# Mutational analysis of a nanobody against a Pseudonocardia ANTAR domain-containing protein

The target was an ANTAR domain-containing protein from Pseudonocardia.

Target sequence, possibly a single domain: MNAHERRRLAALRTDRETVLAAAARLRHEAVQAHYAGLARPEMAFGLASVLELLAMRIADQQPDVRAHVVRVAREMTGDGMDRPSVRRTRRR

Starting nanobody, numbered sequentially rather than by an antibody scheme: QLQLVESGGGLVQAGGSMRLSCAASGSLSNSLDGWHRQAPGKQRELVAAIYRTTTVYDDSVKGRFTISRDNTKNTVYLQMNSLKVEDTAVYYCARGRVSSGGEVYWGQGTQVTVSS

Folding the sequences together gives this model.
Amino acid sequence: MNAHERRRLAALRTDRETVLAAAARLRHEAVQAHYAGLARPEMAFGLASVLELLAMRIADQQPDVRAHVVRVAREMTGDGMDRPSVRRTRRR
Amino acid sequence: QLQLVESGGGLVQAGGSMRLSCAASGSLSNSLDGWHRQAPGKQRELVAAIYRTTTVYDDSVKGRFTISRDNTKNTVYLQMNSLKVEDTAVYYCARGRVSSGGEVYWGQGTQVTVSS
């Protein structure tokens, strides 16, 4: 496997983990909202399952679909997004 | 009236293990069940939850704690391994039906103290 192929496979693993993190965040927030009396968790758990399925097949997605899913996943977790300033949080 | 009985708390040394139990006095179907904890001066925080086969864990306990449910005993468990001093808290069981207008029932809490 050449260096180009190795870099591509690493990027796909990163994308998979990004989408899986979003699914986990969605489930965690759904549970908190349920116990706060604000929402029922079923819809969010269903959407998290869809994200997990997409993550497991991330290499099979068309590139524009994969990019969009990863972008949305990053927004859901707050990680790796555009920063409007040089200010950093404790997590960055 | 549904009541939750928590048991299993106590004193344990860091690195040790403990299992908490939460038994319901009546049958609960289609419930989201979970454990929360509250340390002195802090807000109550979600530790773990279970709905059907799906489990959810706070990042601070992933890989160390395991939630499970025995429907024949109407009991939810929290297995806590590799305990740390920062796990010291009152642990509360919370259980409730996932339904329109469904209520959430809370236990009275059990103290878990992890000594170094």
């Amino acid at each position: 496997m050449n260096a180009h192929e190795r870099r591509r496979l690493a990027a796909l693993r990163t994308d998979r983990e990004t989408v899986l993190a979003a699914a986990a965040r969605l489930r965690h927030e759904a549970v908190q909202a349920h116990y706060a009396g604000l929402a029922r968790p079923e819809m969010a758990f269903g959407l998290a399952s869809v994200l997990e399925l997409l993550a497991m097949r991330i290499a099979d997605q068309q590139p524009d679909v994969r990019a969009h899913v990863v972008r949305v996943a990053r927004e859901m977790t707050g990680d790796g997004m555009d920063r409007p300033s040089v200010r950093r949080t404790r997590r960055r | 009236q549904l009541q939750l009985v928590e048991s299993g708390g106590g004193l344990v040394q860091a690195g040790g293990s403990m299992r908490l139990s939460c038994a319901a006095s009546g049958s609960l179907s289609n419930s989201l069940d979970g454990w929360h904890r509250q340390a002195p001066g802090k807000q109550r925080e979600l530790v773990a939850a279970i709905y059907r086969t799906t489990t959810v864990y706070d990042d601070s306990v992933k890989g160390r704690f395991t939630i499970s449910r025995d429907n024949t005993k109407n009991t939810v468990y929290l297995q806590m391994n590799s305990l740390k001093v920062e796990d010291t808290a009152v642990y509360y069981c919370a259980r409730g039906r996932v339904s329109s207008g469904g209520e959430v029932y809370w236990g009275q809490g059990t103290q878990v103290t992890v000594s170094s």

All structures and binding outcomes reported here came from computation, not experiment.

## 1. Thr54Tyr/Val104Thr

The Thr54Tyr/Val104Thr candidate was predicted to bind about as strongly as the starting nanobody, which remained the working design. In CDR2, Tyr54 kept threonine's contacts with target Arg27 and Phe45 and added a hydrogen bond to target Ser49. In CDR3, Thr104 rested against target Tyr35 as valine had. Binder Asp58 lost its hydrogen bond to target His28, possibly offsetting the new one.

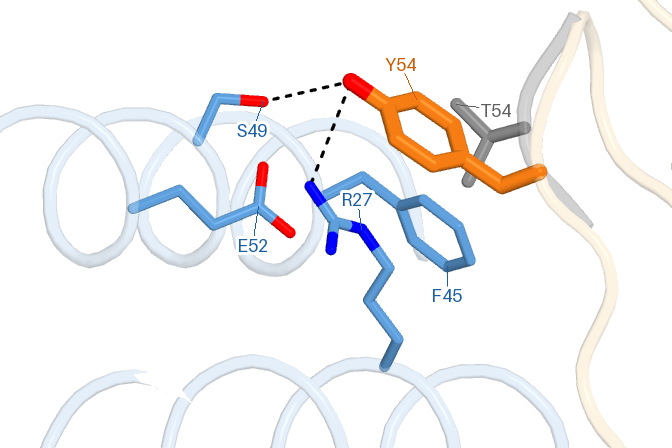
Thr54Tyr near target Arg27, Phe45 and Ser49, with the old side chain gray, the new one orange and target residues blue. The close-ups each come from a single predicted structure, whose polar contacts are dashed; some don't hold up in repeat predictions, and the text doesn't count them.

## 2. Leu32Met/Asp33Thr

With Leu32Met/Asp33Thr in CDR1, predicted recognition improved, and this candidate became the working design. Met32 retained leucine's contacts with target Val31, His34, Tyr35 and Pro41 and also reached Phe45, although a backbone hydrogen bond to Tyr35 disappeared. Binder residue 33 only grazed that tyrosine in either form.

Binder Tyr51 gained packing and a hydrogen bond with target Glu42, and binder Arg97 gained a backbone hydrogen bond to target His34. Binder Leu46 parted from target Gln32, and binder Val98 from target Pro41 and Glu42. The longer, flexible methionine may have fitted this largely hydrophobic patch better, but neither mutation was tested alone.

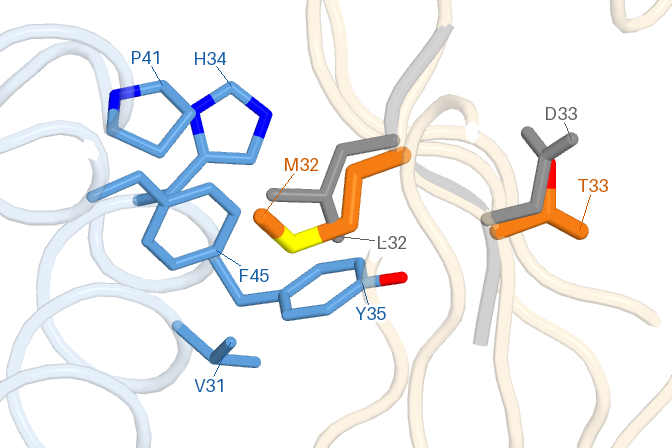
Leu32Met/Asp33Thr beside target Val31, His34, Tyr35, Pro41 and Phe45.

## 3. Ser100Arg/Val104Thr

The computed outcome of Ser100Arg/Val104Thr in CDR3 was no real change in binding, and the pair was not kept. Neither serine nor arginine at position 100 engaged the target consistently. Thr104, similar in shape to valine, preserved the contact with target Tyr35.

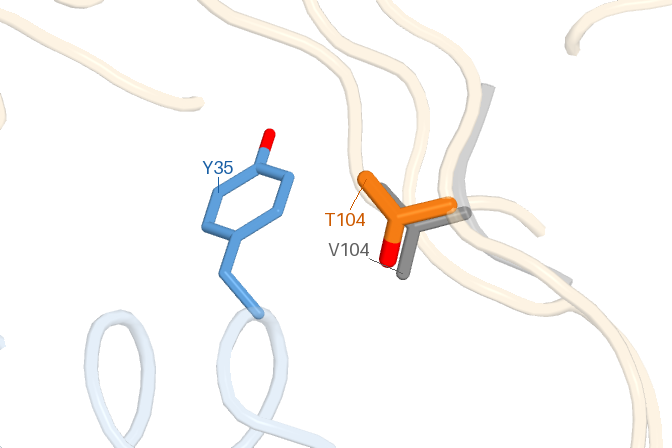
Val104Thr beside target Tyr35.

## 4. Asp58Glu/Arg95Lys

The Asp58Glu/Arg95Lys candidate was predicted to bind less strongly than the working design and was dropped. Glu58 in CDR2 still hydrogen-bonded to target His28, and Lys95 in CDR3, like arginine, only brushed target Tyr35. However, neighbouring binder Ala94 lost its backbone hydrogen bond to that tyrosine, suggesting that even charge-preserving mutations could disturb the base of CDR3.

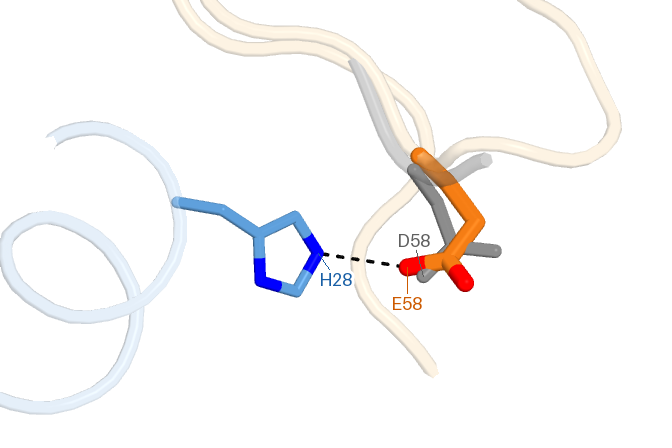
Asp58Glu beside target His28.

## 5. Ala94Tyr/Val104Leu

When Ala94Tyr/Val104Leu was introduced in CDR3, modelled recognition deteriorated sharply, and the pair was discarded. Ala94 and Val104 had both lain against target Tyr35, with Ala94 also forming a backbone hydrogen bond. The candidate could not be placed reliably on the target. Larger side chains may have crowded the space that the target tyrosine occupied.

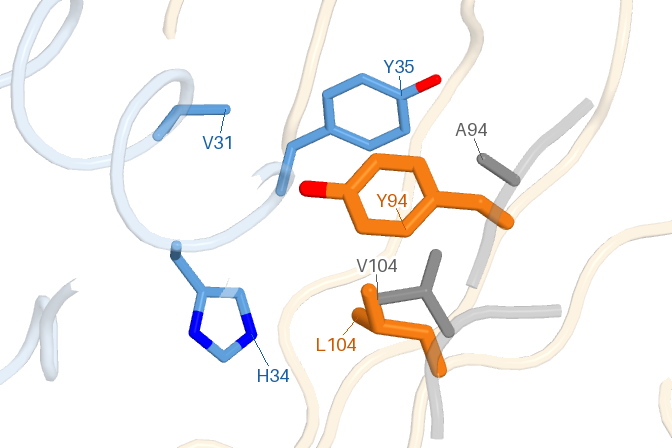
Ala94Tyr/Val104Leu with target Val31, His34 and Tyr35.

## 6. Thr54Trp/Val56Asn

Thr54Trp/Val56Asn in CDR2 produced a large predicted loss of binding and was not retained. Thr54 had contacted target Arg27 and Phe45, while Val56 had covered target Arg27, His28, Val31 and Phe45. No dependable complex emerged. Polar asparagine may have been a poor substitute for valine's hydrophobic packing, or tryptophan too bulky where tyrosine had fitted.

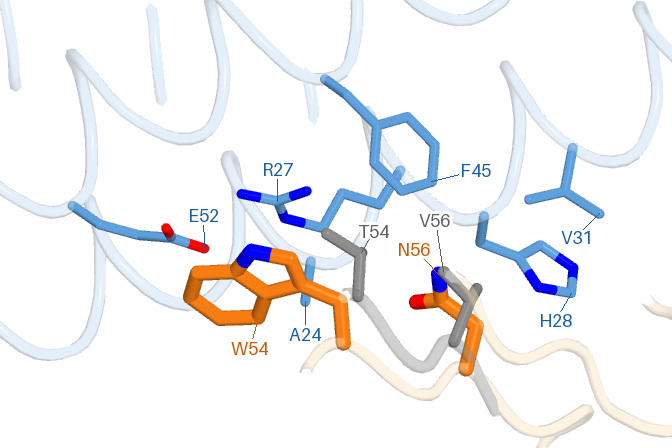
Thr54Trp/Val56Asn with target Arg27, His28, Val31 and Phe45.

## 7. Ala94Tyr/Arg97Ile

The Ala94Tyr/Arg97Ile candidate was expected to bind far less strongly than the working design and was set aside. In CDR3, Arg97 had touched target Gly37 and formed a backbone hydrogen bond to target His34, but the new arrangement was too uncertain to assign contacts. Both candidates carrying Tyr94 fared alike, which suggested, without proving, that alanine's small size mattered beside target Tyr35.

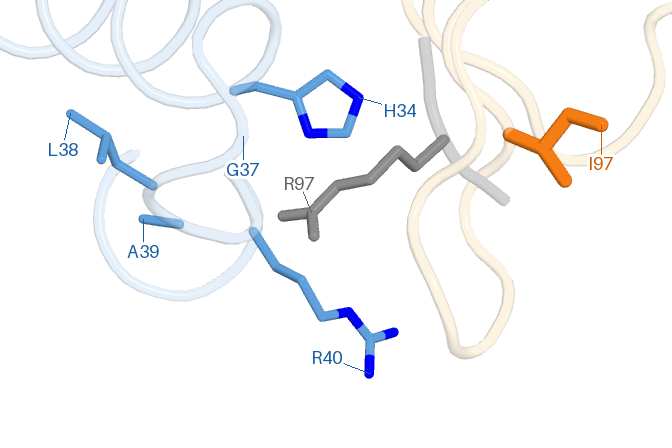
Arg97Ile, superimposed on the working design's pose, with target His34 and Gly37 through Arg40.

## 8. Met32Leu/Thr54Ser

With Met32Leu/Thr54Ser, predicted recognition fell steeply, and the working design stood. No reliable binding geometry was found. Both original residues had contacted target Phe45, so shortening the reach of position 32 and removing threonine's methyl group may have thinned the packing around that ring. Leu32 had supported a defined complex in the starting nanobody, however, so the reversion was not a complete explanation.

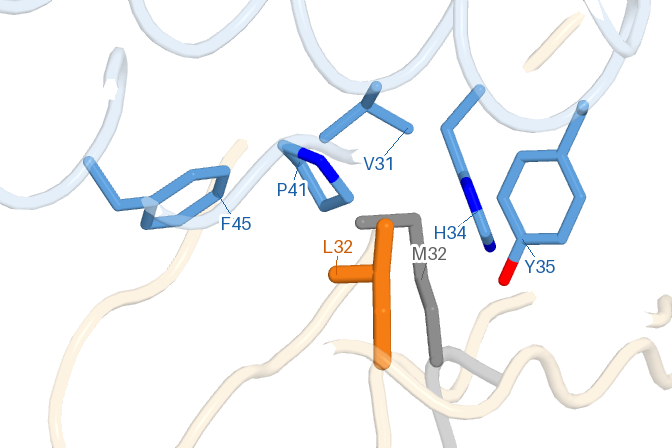
Met32Leu with target Val31, His34, Tyr35, Pro41 and Phe45.

## 9. Thr33Val/Val56Glu/Gly96His

The modelled outcome of Thr33Val/Val56Glu/Gly96His, one mutation in each CDR, was a large loss of binding, and none was kept. The nanobody adopted a different orientation. Val33 lost threonine's marginal contact with target Tyr35, while Glu56 met the same target residues as valine. Gly96 had skimmed target His34 and Tyr35, whereas His96 packed against and hydrogen-bonded to target Glu42. A charge beside hydrophobic target Val31 and Phe45 may have been costly, as may the loss of glycine's backbone freedom.

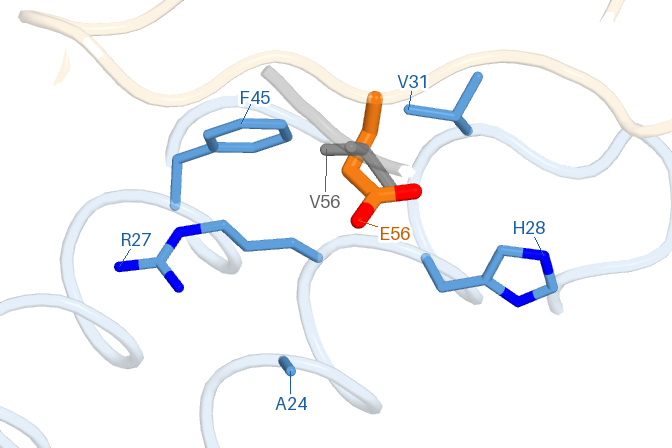
Val56Glu with target Arg27, His28, Val31 and Phe45.

## 10. Thr54Tyr/Arg97Pro

The Thr54Tyr/Arg97Pro candidate was predicted to bind more strongly and became the working design. Tyr54 maintained contact with target Arg27 and Phe45 and again hydrogen-bonded to target Ser49. Pro97 kept the backbone hydrogen bond to target His34 and leaned on that residue instead of target Gly37. Binder Tyr51 lost its interactions with target Glu42.

Proline may have stiffened CDR3 in a suitable shape. Tyr54 had brought no net gain in candidate 1, but with a different partner mutation and background, so credit could not be divided.

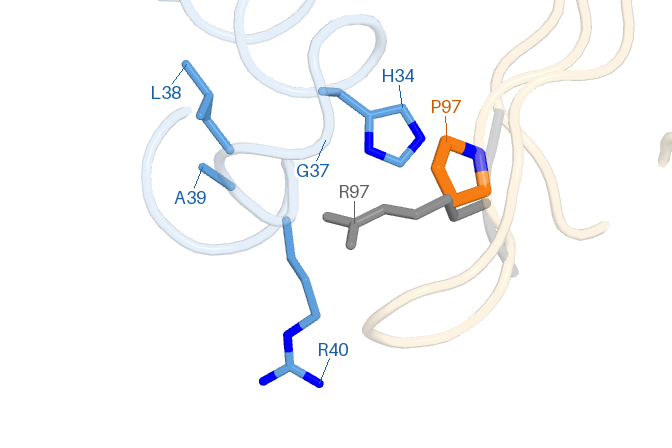
Arg97Pro with target His34 and Gly37 through Arg40.

## 11. Arg52Gly/Ser100Arg/Val104Thr

When Arg52Gly/Ser100Arg/Val104Thr was introduced, computed recognition deteriorated, and the set was dropped. In CDR2, Gly52 lost arginine's faint contact with target Glu42. Arg100 now brushed target Gly37 and Leu38, and Thr104 added a hydrogen bond to the backbone of target Tyr35. Binder Tyr51 regained its interactions with target Glu42 and hydrogen-bonded to target Arg40, but binder Tyr54 lost its bond to target Ser49. Glycine may have loosened CDR2 enough to outweigh the additions.

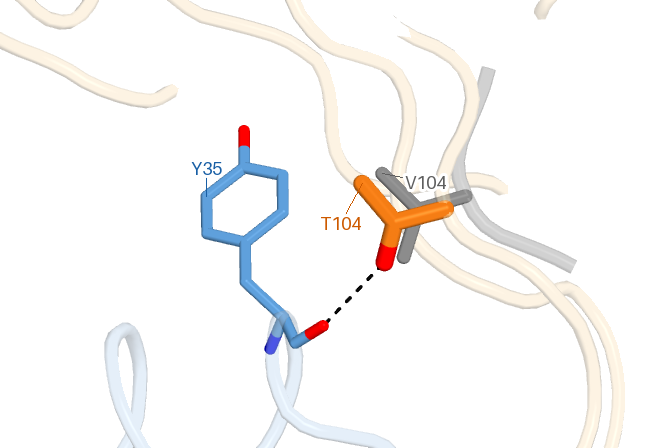
Val104Thr next to target Tyr35.

## 12. Val98Glu/Val104Thr

Val98Glu/Val104Thr in CDR3 yielded essentially no change in predicted binding and was not carried forward. Val98 had made no stable contact, and Glu98 only grazed target Arg40 despite their opposite charges. Thr104 again packed against target Tyr35 and hydrogen-bonded to its backbone, while binder Pro97 gained a backbone hydrogen bond to target Arg40. The contacts did not explain why these bonds brought no benefit.

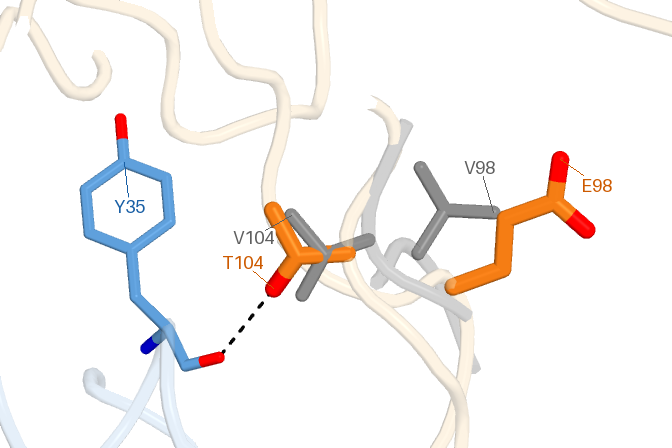
Val98Glu/Val104Thr with target Tyr35.

## 13. Met32Leu/Pro97Leu

The Met32Leu/Pro97Leu candidate was predicted to bind much less strongly than the working design and was discarded. Leu32 recovered the backbone hydrogen bond to target Tyr35 but no longer reached target Phe45. Leu97 lost the backbone hydrogen bond and most of the packing with target His34. Binder Val98 returned to target Pro41 and Glu42, which apparently did not compensate.

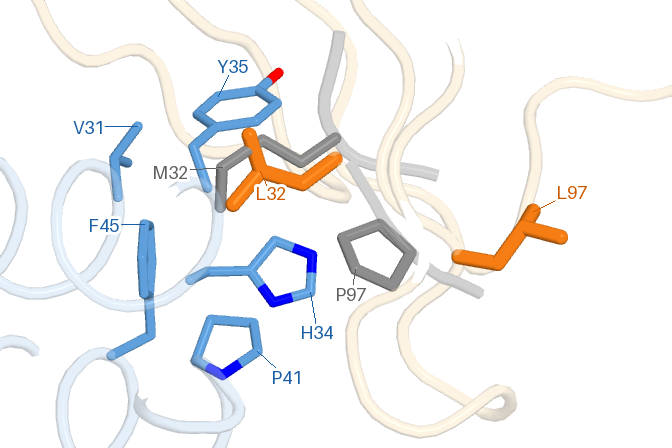
Met32Leu/Pro97Leu with target Val31, His34, Tyr35, Pro41 and Phe45.

## 14. Ala49Trp/Tyr51Met

With Ala49Trp/Tyr51Met in CDR2, modelled recognition worsened greatly, and neither mutation was kept. Ala49 had sat against target Val31, and Tyr51 against target Pro41 and Phe45. The candidate had no trustworthy placement. Tryptophan probably exceeded the room available to alanine, and methionine may have failed to replace the broad aromatic surface of tyrosine.

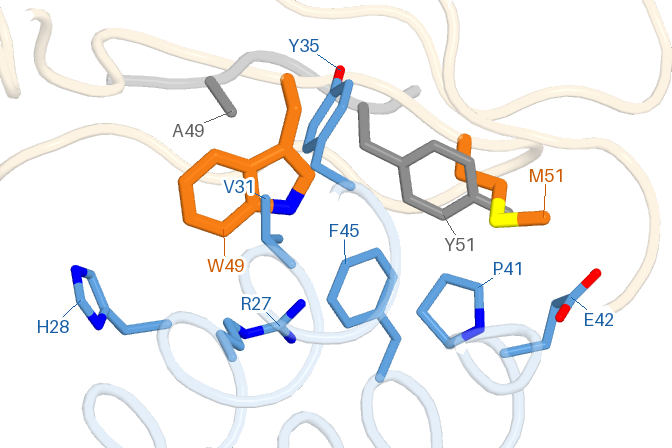
Ala49Trp/Tyr51Met with target residues including Val31, Pro41 and Phe45.

## 15. Val98Glu/Ser100Arg/Val104Thr

The predicted outcome of Val98Glu/Ser100Arg/Val104Thr was a gain in binding, and all three entered the working design. Two previously unengaged CDR3 positions met the target loop: Glu98 formed a backbone hydrogen bond to target Arg40, and Arg100 lay along target Leu38 and Ala39. Thr104 retained its packing against target Tyr35 and bonded to its backbone, while the main chains of binder Gly101 and target Gly37 also hydrogen-bonded. Bonds from binder Asp58 to target His28 and from binder Pro97 to target His34 were lost.

Only Ser100Arg distinguished this candidate from candidate 12, suggesting that the long arginine side chain helped seat CDR3 on the loop. The benefit appeared to depend on context, since candidates 3 and 11 had carried Arg100 without a gain.

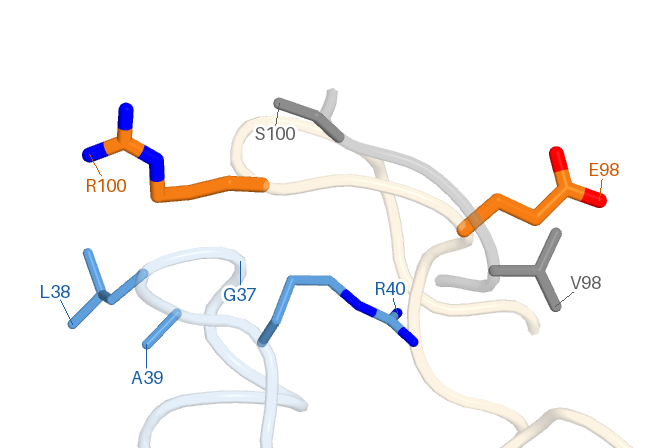
Val98Glu/Ser100Arg with target Gly37, Leu38, Ala39 and Arg40.

## 16. Met32Tyr/Tyr54Ser

The Met32Tyr/Tyr54Ser candidate was expected to bind far more weakly than the working design and was not adopted. Its position on the target could not be established. A rigid tyrosine ring may not have fitted where methionine had nestled among target Val31, His34, Tyr35, Pro41 and Phe45. Serine was probably too short to preserve the contacts of Tyr54 with target Arg27, Phe45 and Ser49.

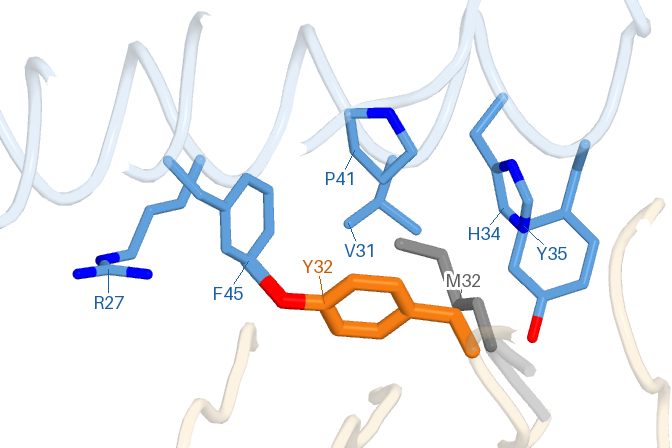
Met32Tyr with target Arg27, Val31, His34, Tyr35, Pro41 and Phe45.

## Final design and target preferences

Candidate 15 was the best design overall, carrying Leu32Met/Asp33Thr/Thr54Tyr/Arg97Pro/Val98Glu/Ser100Arg/Val104Thr. It was predicted to bind far better than the starting nanobody, with moderate confidence in the modelled interface.

Final sequence: QLQLVESGGGLVQAGGSMRLSCAASGSLSNSMTGWHRQAPGKQRELVAAIYRTYTVYDDSVKGRFTISRDNTKNTVYLQMNSLKVEDTAVYYCARGPESRGGETYWGQGTQVTVSS

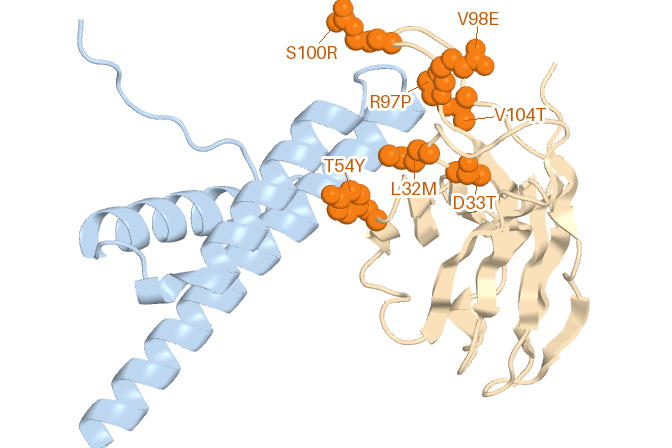
The final complex, with the target pale blue, the binder pale orange and side chains that differ from the start as orange spheres.

The predictions favored hydrophobic and aromatic coverage of the target's helical surface around Val31, Pro41 and Phe45. The binder supplied this through flexible Met32, aliphatic Leu46 and Val56, small Ala49, and aromatic Tyr51 and Tyr54, the last also bonding to target Ser49. Target Tyr35 was surrounded by binder Met32 and His36 and the compact residues Gly34, Ala94 and Thr104. Along target His34 and the Gly37 to Arg40 loop, the favored CDR3 combined rigid Pro97, long Arg100, and backbone hydrogen bonds from Glu98 and Gly101.

The predictions disfavored candidates with bulky residues at binder positions 49 or 94, polar or charged residues at 56, serine at 54, glycine at 52, or leucine or tyrosine in place of Met32. Because these mutations always came with others, each individual preference remained an inference.